# Mutating a nanobody against the ribonuclease P protein

The starting design was a 119-residue nanobody that sat with its CDR2 against the protein component of ribonuclease P from Gammaproteobacteria. All structures and binding outcomes here were computed from models of the interface, not measured.

Target sequence: MPTGGAGFGRCRRLLNPAEYRRVFEAPCRRSRDGLTVLARPNGLDRARLGLAVSKRQLKHAVARNRIKRLARESFRHHQAELVGWDVVVSARASAEQADNSLLRAAFARLWADVAERCKRS

Starting nanobody: QWQLVESGGGLVQAGGSLRLSCTASGFPFRNYVMGWYRQTAGNEREWVAFIFGDDLDLYADSVKGRFTISRDNAKNTVYLQMNSLKPEDTAVYYCATLRRRGGRYYDYWGQGTPVTVSS

The predicted pose of the binder on its target:
């Protein structure tokens, strides 16, 4: 497993439409506090993150960038429990009103839900 | 039987706008990812945008900031709003979704609607 200092690089991101599309085909969906995570098993020895935080829901770029930053940071800290999952994060307007502490807790719960409640096959 | 019917294509000058529509029937529309693709003569179809649920939309880099995908589940319709059109956006535009048969997913296509952007 990656240890110490490994950055959030290309191998930990969904990069192309085919990778996102695969998650959309048969996702396990978990939501809380205005955040949504879609998850699908990837058969890899690592977790990967995709972001779909859209202007339709979050009109202000500052709000979108805050959610994306918190998602990346939380994913990086929780990667070990997400090994074997592709996850896509989206957000509704209601997430904009939550402070960082609430959103960090929400992400931590969402990752745990994926690991504990979504089926790997 | 599944059906996807595109409309709204046409001829427009560069810098102009068009709104494409695609009306779906025969499947539980709100549970399906919907997408737009486009194709120029002699080339493979190119992905343009996806929409899943109410809160997840993605775009090809070439159209980001200019195109917006949306859906109206009550009307079983997906839209593509195309602004700041360029001659390189000239193509036949296809509405698409994913159909599962025999444990596999296939692209299911509409008939296409042609868009021409003149310089």
């Amino acid at each position: 497993m990656p240890t110490g200092g490994a950055g959030f690089g290309r191998c930990r991101r969904l990069l192309n439409p085919a990778e996102y599309r695969r998650v959309f085909e048969a996702p396990c969906r978990r939501s809380r506090d205005g955040l949504t995570v879609l998850a699908r098993p990837n058969g890899l020895d690592r977790a990967r993150l995709g972001l779909a935080v859209s202007k339709r829901q979050l009109k202000h770029a500052v709000a979108r960038n805050r959610i994306k930053r918190l998602a990346r940071e939380s994913f990086r800290h929780h990667q070990a429990e997400l090994v074997g999952w592709d996850v896509v994060v989206s957000a509704r307007a209601s997430a904009e009103q939550a402070d960082n502490s609430l959103l960090r807790a929400a992400f931590a719960r969402l990752w745990a839900d994926v690991a504990e409640r979504c089926k790997r096959s | 039987q599944w059906q996807l019917v595109e409309s709204g294509g046409g001829l427009v000058q560069a810098g102009g706008s068009l709104r494409l529509s695609c009306t779906a029937s025969g499947f539980p529309f709100r549970n399906y990812v919907m997408g737009w693709y486009r194709q120029t003569a002699g080339n493979e179809r190119e992905w343009v945008a996806f929409i899943f649920g109410d809160d997840l939309d993605l775009y090809a880099d070439s159209v980001k900031g200019r195109f917006t995908i949306s859906r109206d589940n009550a009307k079983n319709t997906v839209y593509l709003q195309m602004n700041s059109l360029k001659p390189e956006d000239t193509a036949v535009y296809y509405c698409a979704t994913l159909r599962r048969r025999g444990g596999r997913y296939y692209d299911y296509w509409g008939q296409g609607t042609p868009v021409t952007v003149s310089s």

Numbering runs sequentially along each chain, without an antibody scheme. In CDR2, F50, F52 and L56 surrounded the target's F24, while D54, D55 and D57 faced target loops bearing R56 and R92. V33 in CDR1, W47 in the framework, and L98, Y105 and D107 in CDR3 lay along the target's helix from P17 to E25. Each mutant was made from the baseline, the best design so far, and compared with it.

## Y105→H

Computationally, the nanobody carrying Y105→H bound less favorably than the baseline. The CDR3 tyrosine had rested against the target's E25 and hydrogen-bonded to its backbone. Histidine may be too short to do the same, although the mutant could not be placed reliably enough to tell.

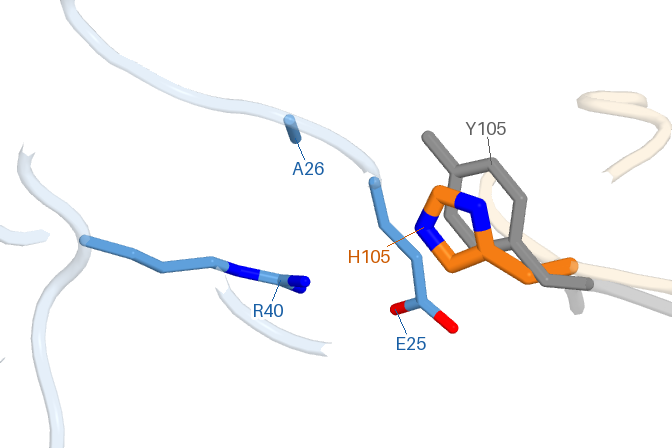
Y105→H overlaid on the baseline pose, with the old side chain in gray, the new one in orange and target residues E25, A26 and R40 in blue. Throughout, dashed lines are the polar contacts of just the one model drawn; the text goes by what most predictions agree on, which may be fewer bonds.

## D54→Q

Following D54→Q in CDR2, the complex showed impaired predicted binding. The aspartate had made backbone hydrogen bonds with the target's R56 and Q57, and the mutant's pose was uncertain. Removing a negative charge beside an arginine-rich surface was a plausible cost.

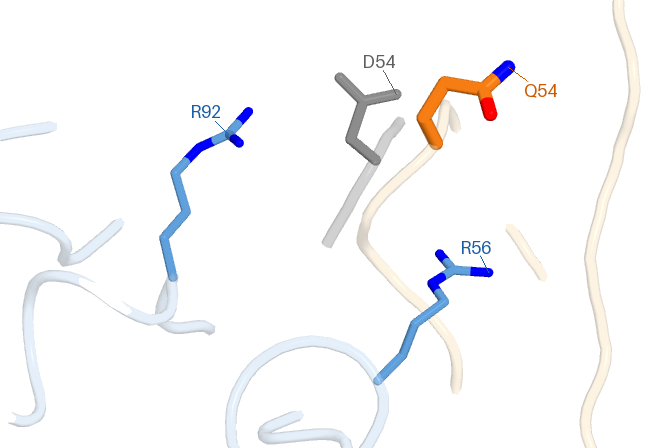
D54→Q beside the target's R56 and R92.

## D55→E

The D55→E mutant was predicted to bind less tightly than the baseline. This CDR2 aspartate had lain against the target's R92, and no dependable pose emerged with glutamate. Since the charge was preserved, the extra length may have been the problem.

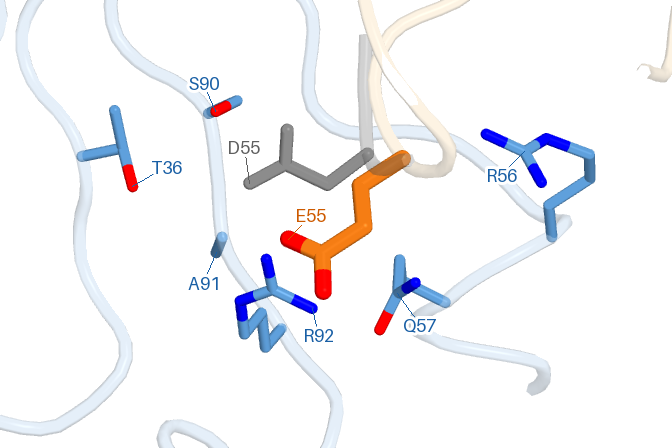
D55→E superimposed on the baseline pose, near the target's T36, S90 and R92.

## D55→L

With D55→L, the modelled nanobody gripped the target worse. Leucine branches at the same point as aspartate but offers nothing polar to the target's R92. That suggested a need for a polar group here, though the new contacts could not be established.

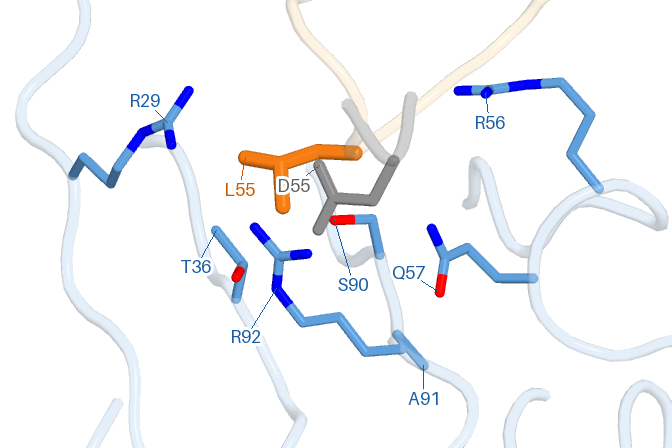
D55→L laid onto the baseline pose, among the target's R29, T36 and R92.

## F52→N

In the calculations, F52→N bound more favorably and became the new baseline. The CDR2 phenylalanine had touched the target's F24, P27 and L38, whereas asparagine kept only F24.

Nearby, the nanobody's V33 reached the target's E25, and a backbone hydrogen bond to the target's R56 passed from D54 to D55. The nanobody's F50 and L56 lost touch with the target's F24 and A52, respectively. These mixed changes did not clearly explain the gain.

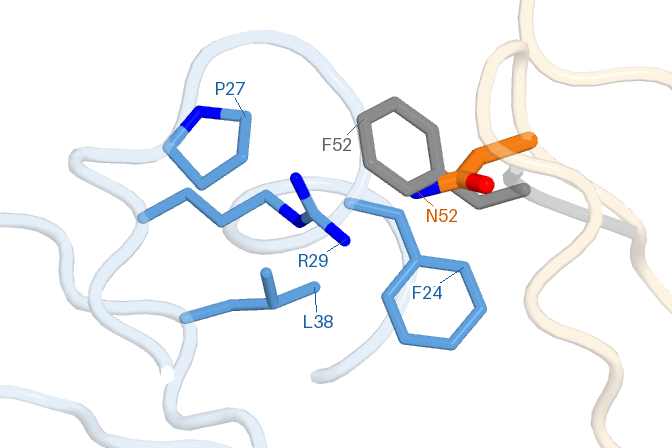
F52→N with the target's F24, P27, R29 and L38.

## V33→D

After V33→D, predicted binding was severely impaired. The CDR1 valine had nestled against the target's F24 and E25. The mutant had no trustworthy pose, but a carboxylate would probably be poorly solvated beside that ring and repelled by the glutamate.

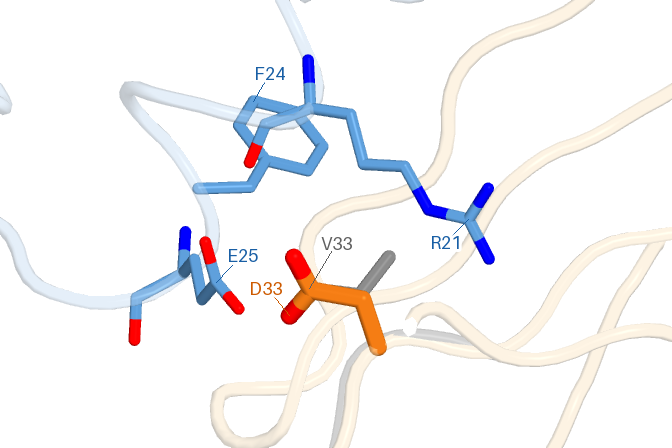
V33→D overlaid on the baseline pose, facing the target's R21, F24 and E25.

## D107→N

The D107→N complex was computed to be less tight than the baseline. In CDR3, a salt bridge to the target's R21 became a hydrogen bond from a neutral amide. That may have weakened the attraction in this design, but one substitution could not show that the bridge was generally needed.

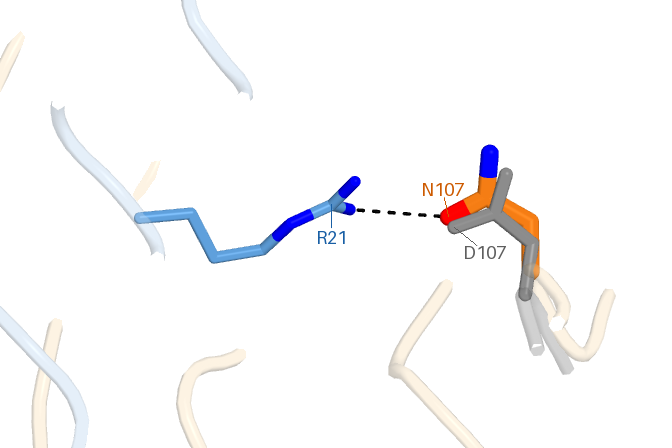
D107→N next to the target's R21.

## L56→F

With L56→F, the nanobody was predicted to grip better, and the mutation was carried forward. The CDR2 leucine had contacted the target's F24, L38 and S90. Phenylalanine kept those and added T36 and V88, suggesting that its larger ring better filled the mostly nonpolar space between helix and strands.

Elsewhere, the nanobody's F50 regained the target's F24, D54 met the target's R29, and I69 made a backbone hydrogen bond to the target's R56.

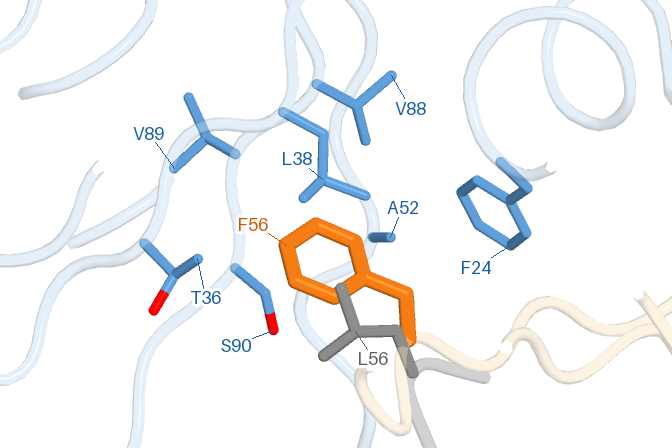
L56→F among the target's F24, T36, L38, V88 and S90.

## N52→Y

Computationally, N52→Y compared favorably with the baseline and replaced it. Asparagine had touched the target's F24 and hydrogen-bonded to its backbone. Tyrosine gave up that bond but spread across F24, P27 and L38.

The nanobody's D54 traded its contacts with the target's R29 for a salt bridge to R92 and a backbone hydrogen bond to Q57. Its neighbor D55 took over the R29 bridge, while V33 lost the target's E25. Because asparagine had earlier beaten phenylalanine, a ring alone was an unlikely explanation. The hydroxyl, the rearranged charges or the presence of F56 may have mattered.

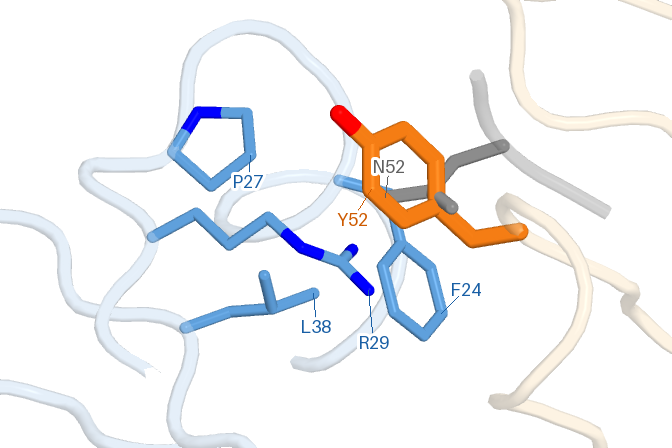
N52→Y beside the target's F24, P27, R29 and L38.

## D55→N

Following D55→N, predicted binding was essentially unchanged, so aspartate stayed. Asparagine lost the salt bridges to the target's R29 and R92 but kept a hydrogen bond to T36 and a backbone hydrogen bond to S90, and it leaned on Q57 and R92. Alongside the glutamate and leucine results, this suggested that a short polar side chain mattered more than charge.

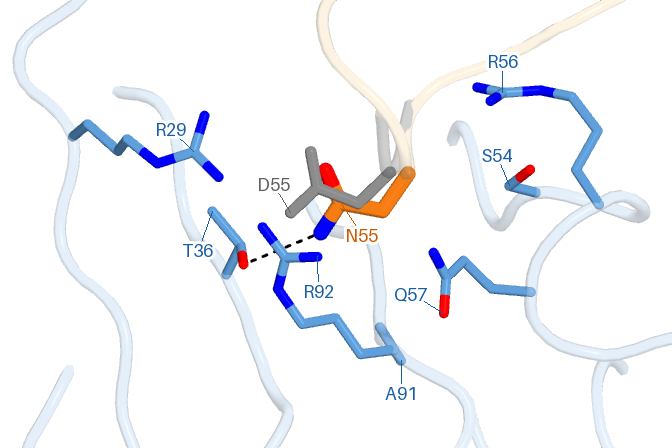
D55→N with the target's R29, T36, Q57 and R92.

## F50→V

The F50→V mutant was expected to bind far less tightly than the baseline. This CDR2 ring had spanned P17, R21 and F24 on one face of the target's helix. Valine probably could not cover that stretch, and the model found no convincing placement for the mutant.

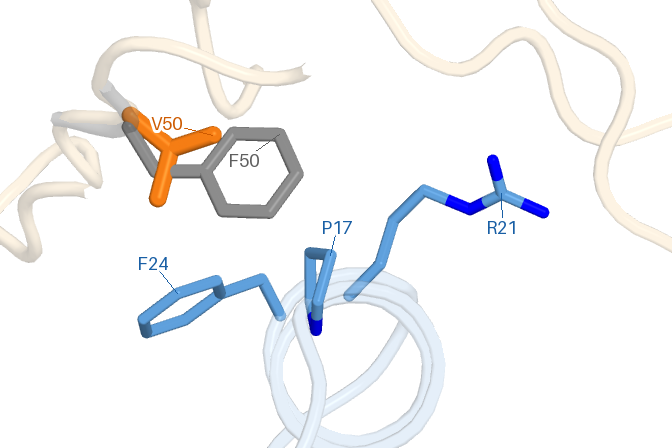
F50→V superimposed on the baseline pose, against the target's P17, R21 and F24.

## D57→K

With D57→K, the modelled grip was much worse. The CDR2 aspartate had paired backbone to backbone with the target's A52 and hydrogen-bonded to S54 and the backbone of K55. The mutant's pose was unresolved, but lysine's long, positive side chain cannot accept hydrogen bonds and would likely be repelled by the target's K55 and R56.

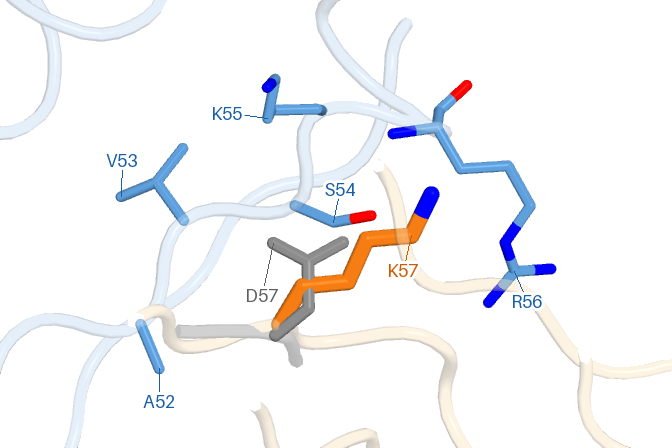
D57→K laid onto the baseline pose, along the target's A52 to R56.

## D107→E

In the calculations, D107→E bound comparably to the baseline and was not kept. The longer glutamate only grazed the target's R21, where aspartate had formed a salt bridge. That bridge apparently contributed little in this baseline.

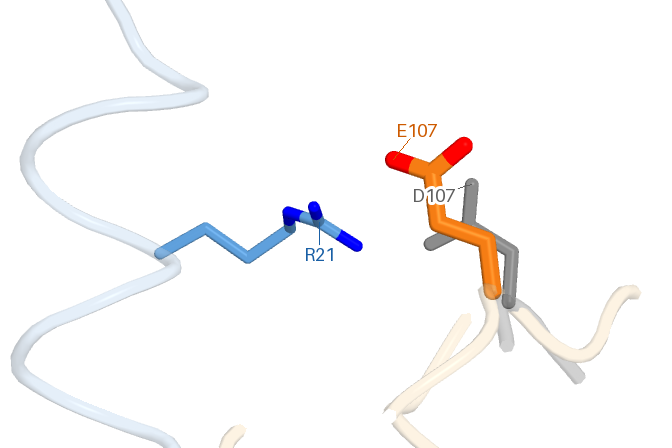
D107→E near the target's R21.

## V33→F

After V33→F, computed binding stayed about level, and valine remained. Phenylalanine kept the contact with the target's F24 and added R21, while the nanobody's Y105 gained a hydrogen bond to the backbone of the target's E25. The site seemed to have room for a larger nonpolar group, but the added contacts brought no clear benefit.

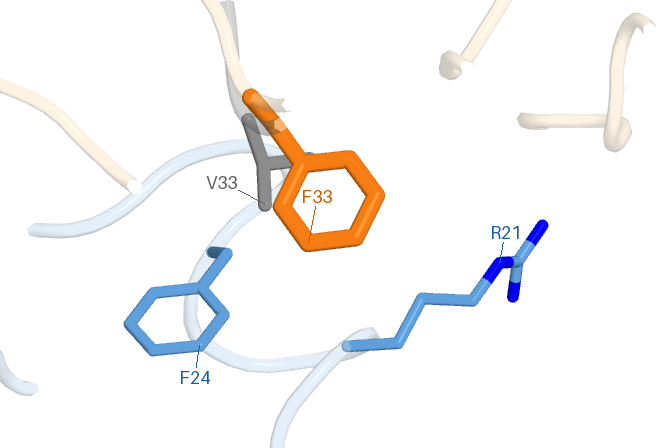
V33→F beside the target's R21 and F24.

## D107→S

The D107→S complex was predicted to be about as tight as the baseline, which stayed in place. Serine dropped the charge and scarcely reached the target's R21, again suggesting a dispensable salt bridge. The contacts did not explain why asparagine had fared worse, though it was tested in an earlier baseline.

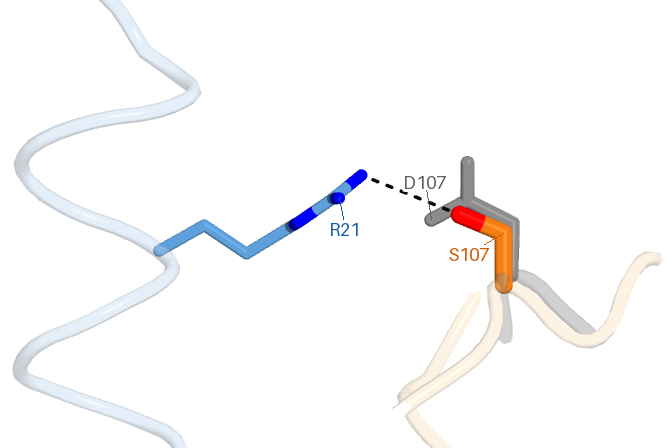
D107→S with the target's R21.

## F56→G

With F56→G, the nanobody's predicted grip was far weaker. The ring had been seated among the target's F24, T36, L38, A52, V88, V89 and S90. Glycine presumably left that space empty and loosened CDR2, although the mutant could not be positioned with confidence.

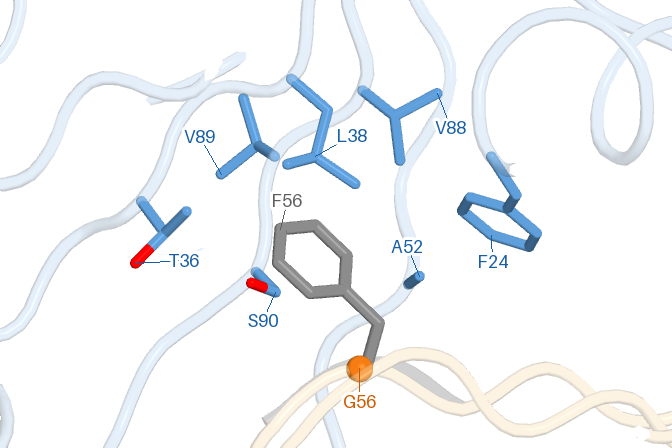
F56→G overlaid on the baseline pose, among the target's F24, T36, L38, A52 and V88 to S90.

## What this target wants from a binder

The best design came from F52→N, L56→F and N52→Y in turn, a net change of F52→Y/L56→F. It was predicted to bind far better than the start, with a confidently modelled interface.

Final nanobody: QWQLVESGGGLVQAGGSLRLSCTASGFPFRNYVMGWYRQTAGNEREWVAFIYGDDFDLYADSVKGRFTISRDNAKNTVYLQMNSLKPEDTAVYYCATLRRRGGRYYDYWGQGTPVTVSS

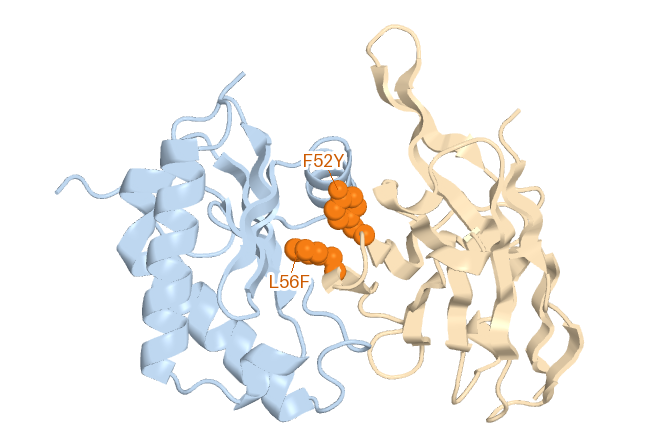
The final complex, with the target in pale blue, the nanobody in pale orange and its changed side chains, Y52 and F56, as orange spheres.

The predictions favored an interface carried by CDR2, with aromatic rings around the target's F24. The nanobody's F50 covered the helix and F56 reached the strands, and shrinking either was very costly. Tyrosine beat asparagine at position 52, though it was never compared directly with phenylalanine.

Against the target's basic loops, the models preferred short polar side chains on the nanobody: aspartate at 54 and 57, and aspartate or asparagine at 55. Along the helix, they accepted valine or phenylalanine at nanobody position 33 and preferred tyrosine to histidine at 105. Position 107 tolerated glutamate or serine, although asparagine hurt in an earlier baseline.

The changes most worth avoiding, by these predictions, were small side chains in place of the rings at 50 and 56, a negative charge at 33 beside the target's F24 and E25, and a positive charge at 57 beside the target's K55 and R56.